Engineer: The target is rhodocoxin, with this sequence: MALPTITFISPDGTKHQLEAKAGASAMETAVKFGVPGIIGECGGGLSCATCHVFVEPGDIDRTGTAEDFEEEMLEDALTPATECSRLSCQIRMTDELDGLVLTIAPEQ

The starting nanobody, numbered sequentially along its chain, is: QVQLVESGGGLVQAGGSLRLSCAASGFTFSSKIMAWYRQAPGKEREWVAAINKSGSEAKYADSVKGRFTISRDNAKNTVYLQMNSLKPEDTAVYYCYVHIRRSYWGQGTQVTVSA

Folding the sequences together gives this model.
Amino acid sequence: MALPTITFISPDGTKHQLEAKAGASAMETAVKFGVPGIIGECGGGLSCATCHVFVEPGDIDRTGTAEDFEEEMLEDALTPATECSRLSCQIRMTDELDGLVLTIAPEQ
Amino acid sequence: QVQLVESGGGLVQAGGSLRLSCAASGFTFSSKIMAWYRQAPGKEREWVAAINKSGSEAKYADSVKGRFTISRDNAKNTVYLQMNSLKPEDTAVYYCYVHIRRSYWGQGTQVTVSA
């Protein structure tokens, strides 16, 4: 069974296409493979905003937008959040997210 | 400057309760999500609980759900962790945490749960 793929786009446009373990977060995948620019300082505990990404507009319906607690944490993000903003630690990779594209916020 | 000072740790028997406090200063407390972490000897620091800015919503690690309650008093710039039904596995140094462009940690308070 093929693993879902995820592409991280760095602020300079560099693309990192990775295979995610099903059930792992997008942040965990980025950190595992050494993608620069995703820090995850709090380890995914919704207590920092250092895994801030922008979801590709065509993928928003699949991921949803940030709500509630996550939205509050994004208010503190160093790069101002937009309607496409998520904390990548809150995006769990499933087969339905195969081919997900995330752009890494330039400042974390 | 940001300061976080934990208190309330101690030695308690399994099944007992403790209440931790974290006095915060040097930032607008009510504008920040606050969290508790813990670190047992020889283990990596782990997230325990977080509470939103108003105190109306909290999140918990699975290992503590139903036993621990995080709360805050924005008038006193204090965050609390009520720990009930304590187990020996809860033994750790407990840290108050806030992220303001970078991580800030308190110095920690020791909680020891004896069998």

Analyst: All structures and outcomes here are computed predictions, with no lab measurement behind them.

Engineer: The first step edits the binder's CDR3, His99 to Trp. Does that leave affinity intact?

Analyst: Predicted affinity actually increases. His99 hydrogen-bonds to the target's Glu41 and rests against Cys48. Trp gives up that bond but spreads across Cys48, Ala49, Thr50, Met73, Asp76 and Leu78. Covering this partly hydrophobic patch probably outweighs the lost bond and a few contacts shed by the binder's Tyr97 and Ser103. Trp99 joins the baseline.

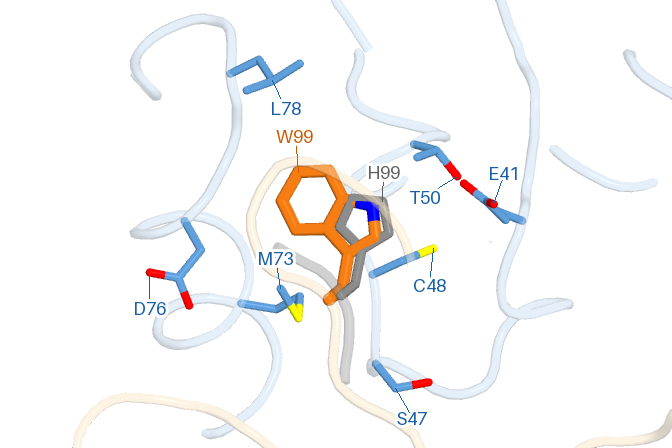
His99 to Trp, with the old side chain gray, the new one orange, and target residues, including Glu41, Cys48 and Met73, blue. Here and below, any dashes link polar atoms that lie close in one sampled model; a bond that most other predictions lack is treated as absent in the text.

Engineer: How does Trp99 to Met change affinity?

Analyst: It probably lowers it. Of the target residues Trp covers, Met keeps only Cys48. A slender hydrophobic chain apparently cannot replace the broad ring, so Trp stays.

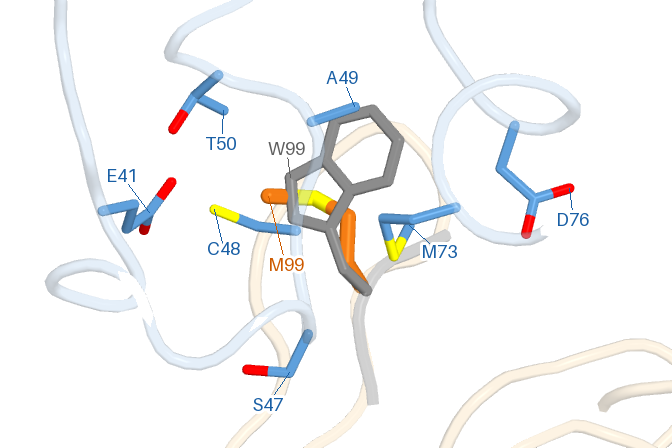
Trp99 to Met, near the target's Cys48, Thr50 and Met73.

Engineer: How would you classify Lys59 to Arg, in CDR2?

Analyst: Neutral, by prediction. Both long, positive side chains lie against the target's Leu46 and Phe69, and Arg finds no new partner. The baseline keeps Lys.

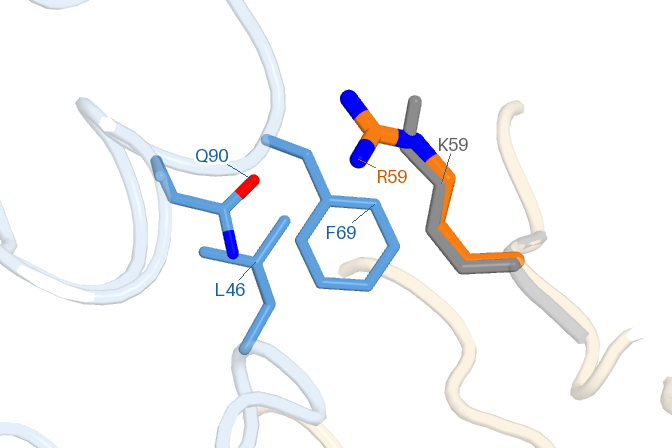
Lys59 to Arg, with the target's Leu46, Phe69 and Gln90.

Engineer: Would you keep or drop Ala50 to Trp, also in CDR2?

Analyst: Drop it; predicted binding suffers badly. Ala50 sits against the target's Phe69, and with Trp the binder has no reliable placement. There is probably too little room for a large ring.

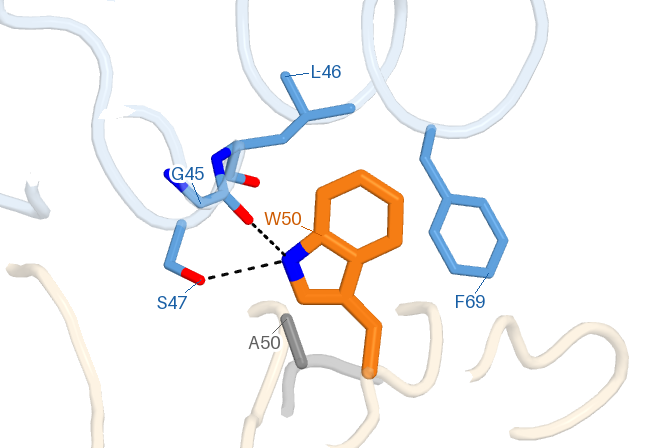
Ala50 to Trp, beside the target's Gly45, Leu46, Ser47 and Phe69.

Engineer: Does binding drop with Asn52 to Arg, in the same loop?

Analyst: No, it is expected to hold steady. Asn contacts the target's Phe69 and hydrogen-bonds to Glu72. Arg keeps the Phe69 contact, forms a salt bridge with Glu72 and reaches Asp68, while the binder's Glu57 no longer sits close to that like-charged residue. Exposed salt bridges often gain little over hydrogen bonds, which may explain the tie. Asn stays.

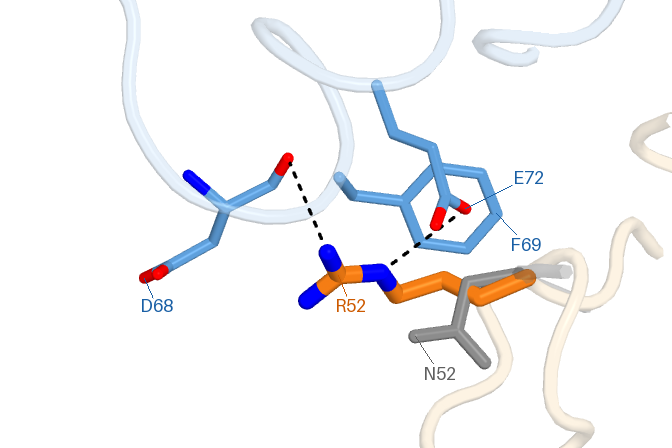
Asn52 to Arg, with the target's Asp68, Phe69 and Glu72.

Engineer: Does affinity survive Ile33 to Tyr, in CDR1?

Analyst: No, predicted affinity falls sharply. Ile33 nestles against Phe69, Glu72 and Met73 on a target helix. The Tyr variant has no dependable bound arrangement, suggesting that the ring crowds a snug site. Ile stays.

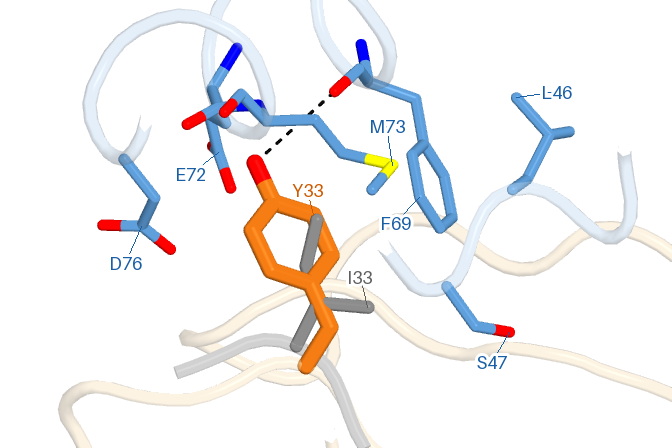
Ile33 to Tyr, near the target's Phe69, Glu72 and Met73.

Engineer: What does Ser31 to Tyr, also in CDR1, do to affinity?

Analyst: It probably leaves it unchanged. Either residue only grazes the target's Asp76, so the added ring has little to work with. The edit is not carried forward.

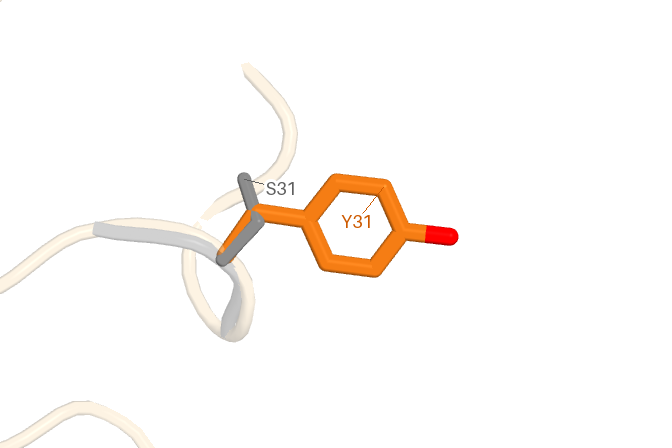
Ser31 to Tyr, with no target residue close enough to draw.

Engineer: Is Ile100 to Ser, in CDR3, enhancing, reducing or neutral?

Analyst: Neutral, as modelled. Although it neighbors the binder's Trp99, this position makes no consistent target contact with either side chain. The baseline keeps Ile.

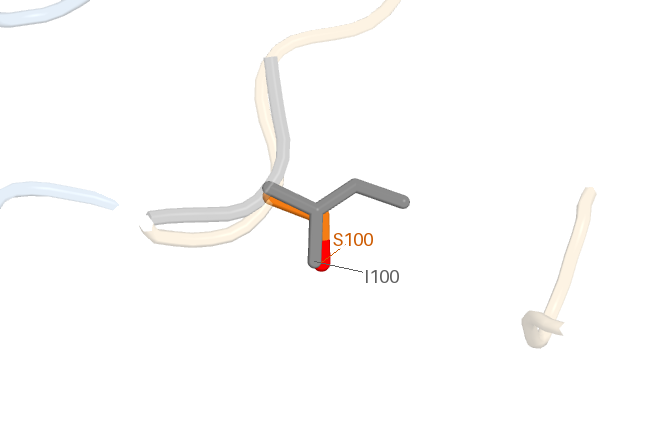
Ile100 to Ser, with no target residue within drawing range.

Engineer: Keep or drop Ile33 to Leu?

Analyst: Drop it; computed binding weakens. Leu meets the same target residues, Phe69, Glu72 and Met73, and the binder's Ser103 even gains packing against Glu41. The contacts don't explain the loss, though Ile's branch near the backbone may give a closer fit.

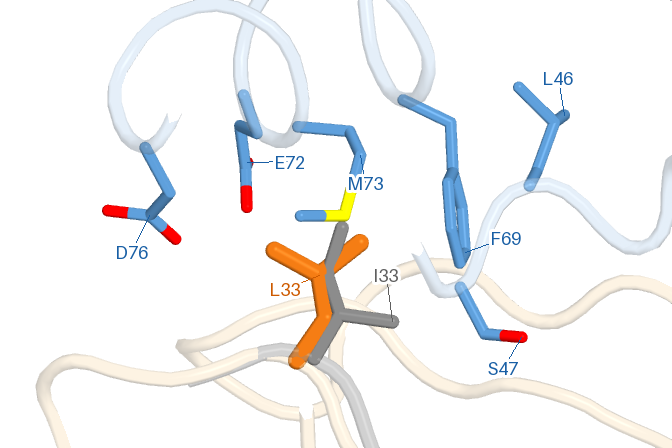
Ile33 to Leu, beside the target's Phe69, Glu72 and Met73.

Engineer: And with Ile33 to Met, does binding drop?

Analyst: Yes, it is predicted to drop. Met also touches those three residues, so again the contacts offer no explanation. With Tyr, Leu and Met all faring worse, Ile's particular shape seems to matter, and it stays.

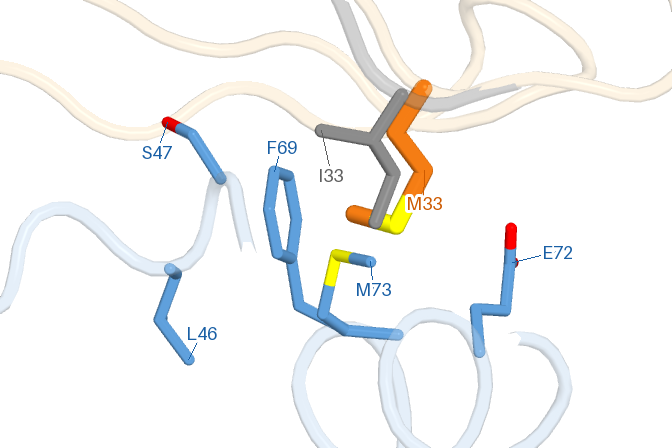
Ile33 to Met, with the target's Phe69, Glu72 and Met73.

Engineer: Does Tyr97 to Asn, in CDR3, leave affinity intact?

Analyst: It actually raises predicted affinity. Tyr leans on the target's Ser47, which Asn only brushes. In the binder's framework, Trp47 gains a hydrogen bond to Ser47, while Tyr37 loses its bonds to Ser47 and the Cys42 backbone. The binder's Ala50 also eases off Phe69. Removing the ring may let the surfaces settle differently, but these exchanges don't clearly explain the gain. Asn97 joins Trp99 in the baseline.

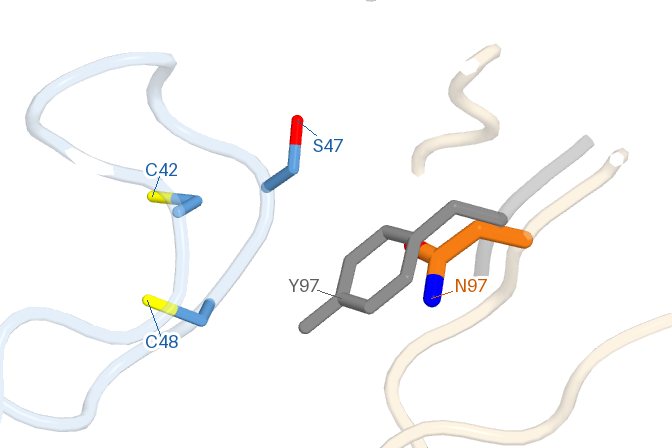
Tyr97 to Asn, near the target's Cys42, Ser47 and Cys48.

Engineer: How does Ala50 to Tyr affect affinity?

Analyst: It probably lowers it greatly. Ala50 now just skims the target's Gly45, Ser47 and Phe69, yet Tyr, like Trp, leaves the binder without a convincing placement. The gap appears too narrow for an aromatic ring, so Ala stays.

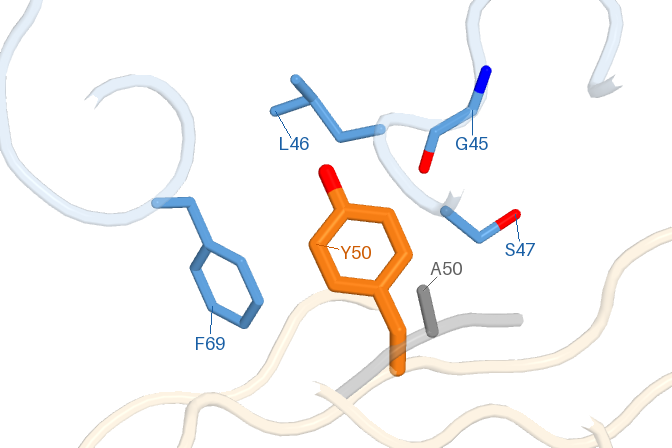
Ala50 to Tyr, with the target's Gly45, Leu46, Ser47 and Phe69.

Engineer: How do you classify Ser103 to Tyr, in CDR3?

Analyst: Strongly affinity-reducing, by prediction. Ser hydrogen-bonds to the target's Glu41, whereas Tyr only packs against Glu41 and Cys48. The binder's Trp99 gains contact with Leu78, and the bond to the target's Ser47 reverts from Trp47 to Tyr37. A small hydrogen-bond donor seems to suit this acidic spot better than a bulky ring. Ser stays.

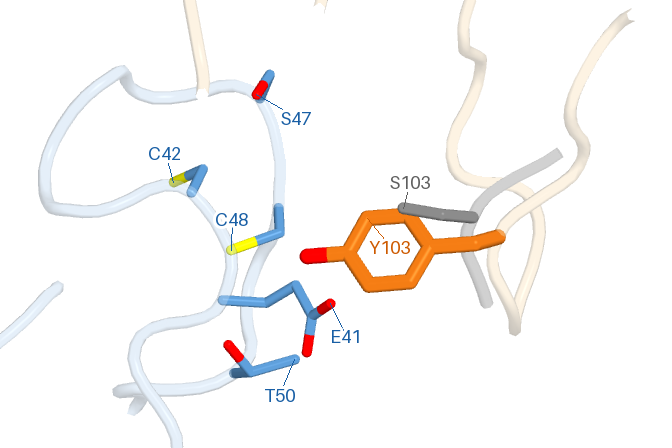
Ser103 to Tyr, beside the target's Glu41, Cys42 and Cys48.

Engineer: Would you keep Trp99 to Leu?

Analyst: No, predicted binding suffers heavily. In this baseline Trp covers the target's Glu41, Cys48, Thr50 and Met73, while Leu reaches only Cys48 and Met73. The binder's Tyr37 regains its Ser47 bond, but CDR2 loosens: Asn52 loses its hydrogen bond to Glu72, and Lys53 loses its bond to the Glu72 backbone and its salt bridge with Asp76. The large ring may help seat the whole interface.

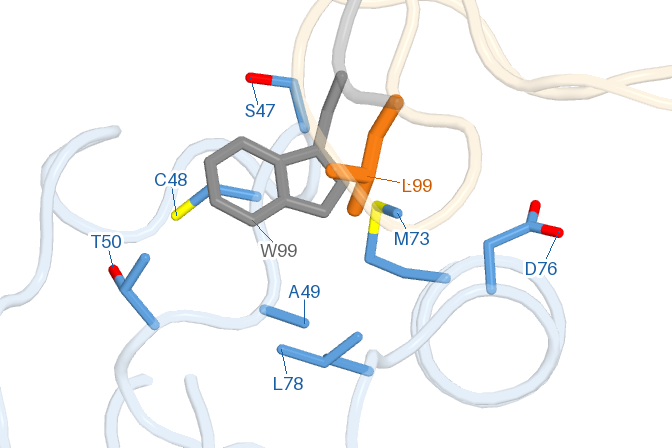
Trp99 to Leu, near the target's Cys48, Thr50 and Met73.

Engineer: Does binding drop with Ala35 to Glu, in CDR1?

Analyst: Yes, steeply in the prediction. Ala hardly reaches the target's Ser47, while Glu presses against it and hydrogen-bonds to both its side chain and backbone. The binder's Ala50 regains its Phe69 contact, and Tyr37 replaces Trp47 as a Ser47 partner. Burying a negative charge against an acidic target probably costs more than these contacts return. Ala stays.

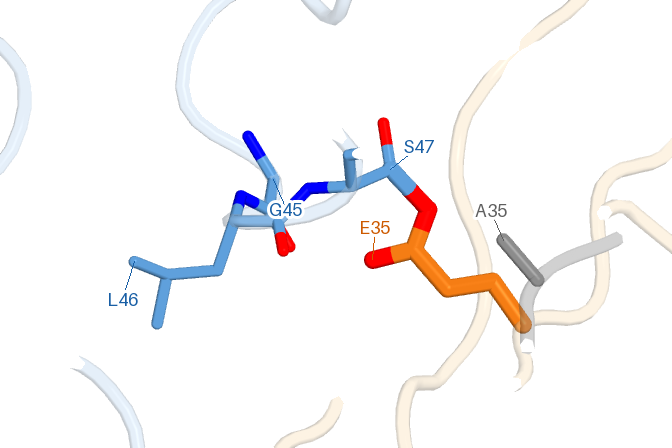
Ala35 to Glu, with the target's Gly45, Leu46 and Ser47.

Engineer: With Asn97 now in place, does Asn52 to Arg leave affinity intact?

Analyst: Yes, predicted affinity is intact. Arg again trades the hydrogen bond to the target's Glu72 for a salt bridge and reaches Asp68, and the binder's Glu57 is no longer close to Asp68. Trp99 also picks up the target's Leu78. None of this yields a net gain, so Asn stays.

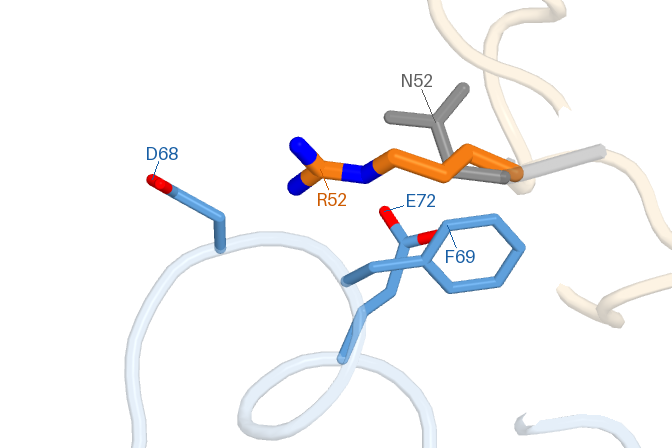
Asn52 to Arg in the Asn97 baseline, with the target's Asp68, Phe69 and Glu72.

Engineer: Which design comes out best overall?

Analyst: The one carrying His99 to Trp and Tyr97 to Asn. It is predicted to bind far better than the start, though confidence in its interface is only moderate.

Its sequence is: QVQLVESGGGLVQAGGSLRLSCAASGFTFSSKIMAWYRQAPGKEREWVAAINKSGSEAKYADSVKGRFTISRDNAKNTVYLQMNSLKPEDTAVYYCNVWIRRSYWGQGTQVTVSA

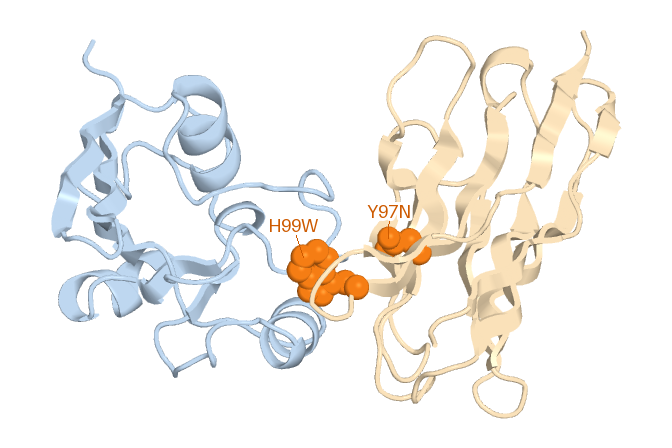
The final complex, with the target pale blue, the binder pale orange and the side chains that differ from the start as orange spheres.

Engineer: What does this target want from a binder?

Analyst: The predictions favor a broad aromatic ring at binder position 99, spanning the target's Cys48, Thr50 and Met73, and Ile at 33 against Phe69, Glu72 and Met73. They also favor a small hydrogen-bond donor at 103 for Glu41, and Asn over Tyr at 97.

In the best model, the binder's Asn52 bonds to the target's Glu72, and its Lys32 and Lys53 pair with Asp76, Lys53 also reaching Glu75. Framework Tyr37 and Trp47 meet the target loop around Cys42, Gly45 and Ser47. Arg is tolerated at 52 or 59 without benefit, and the edits at 31 and 100 make little difference.

The predictions argue against aromatic bulk at 33, 50 or 103, Leu or Met at 33 or 99, and a negative charge at 35. Here, added contacts alone are a poor guide to predicted binding, and the shape and charge of the side chain seem to matter more.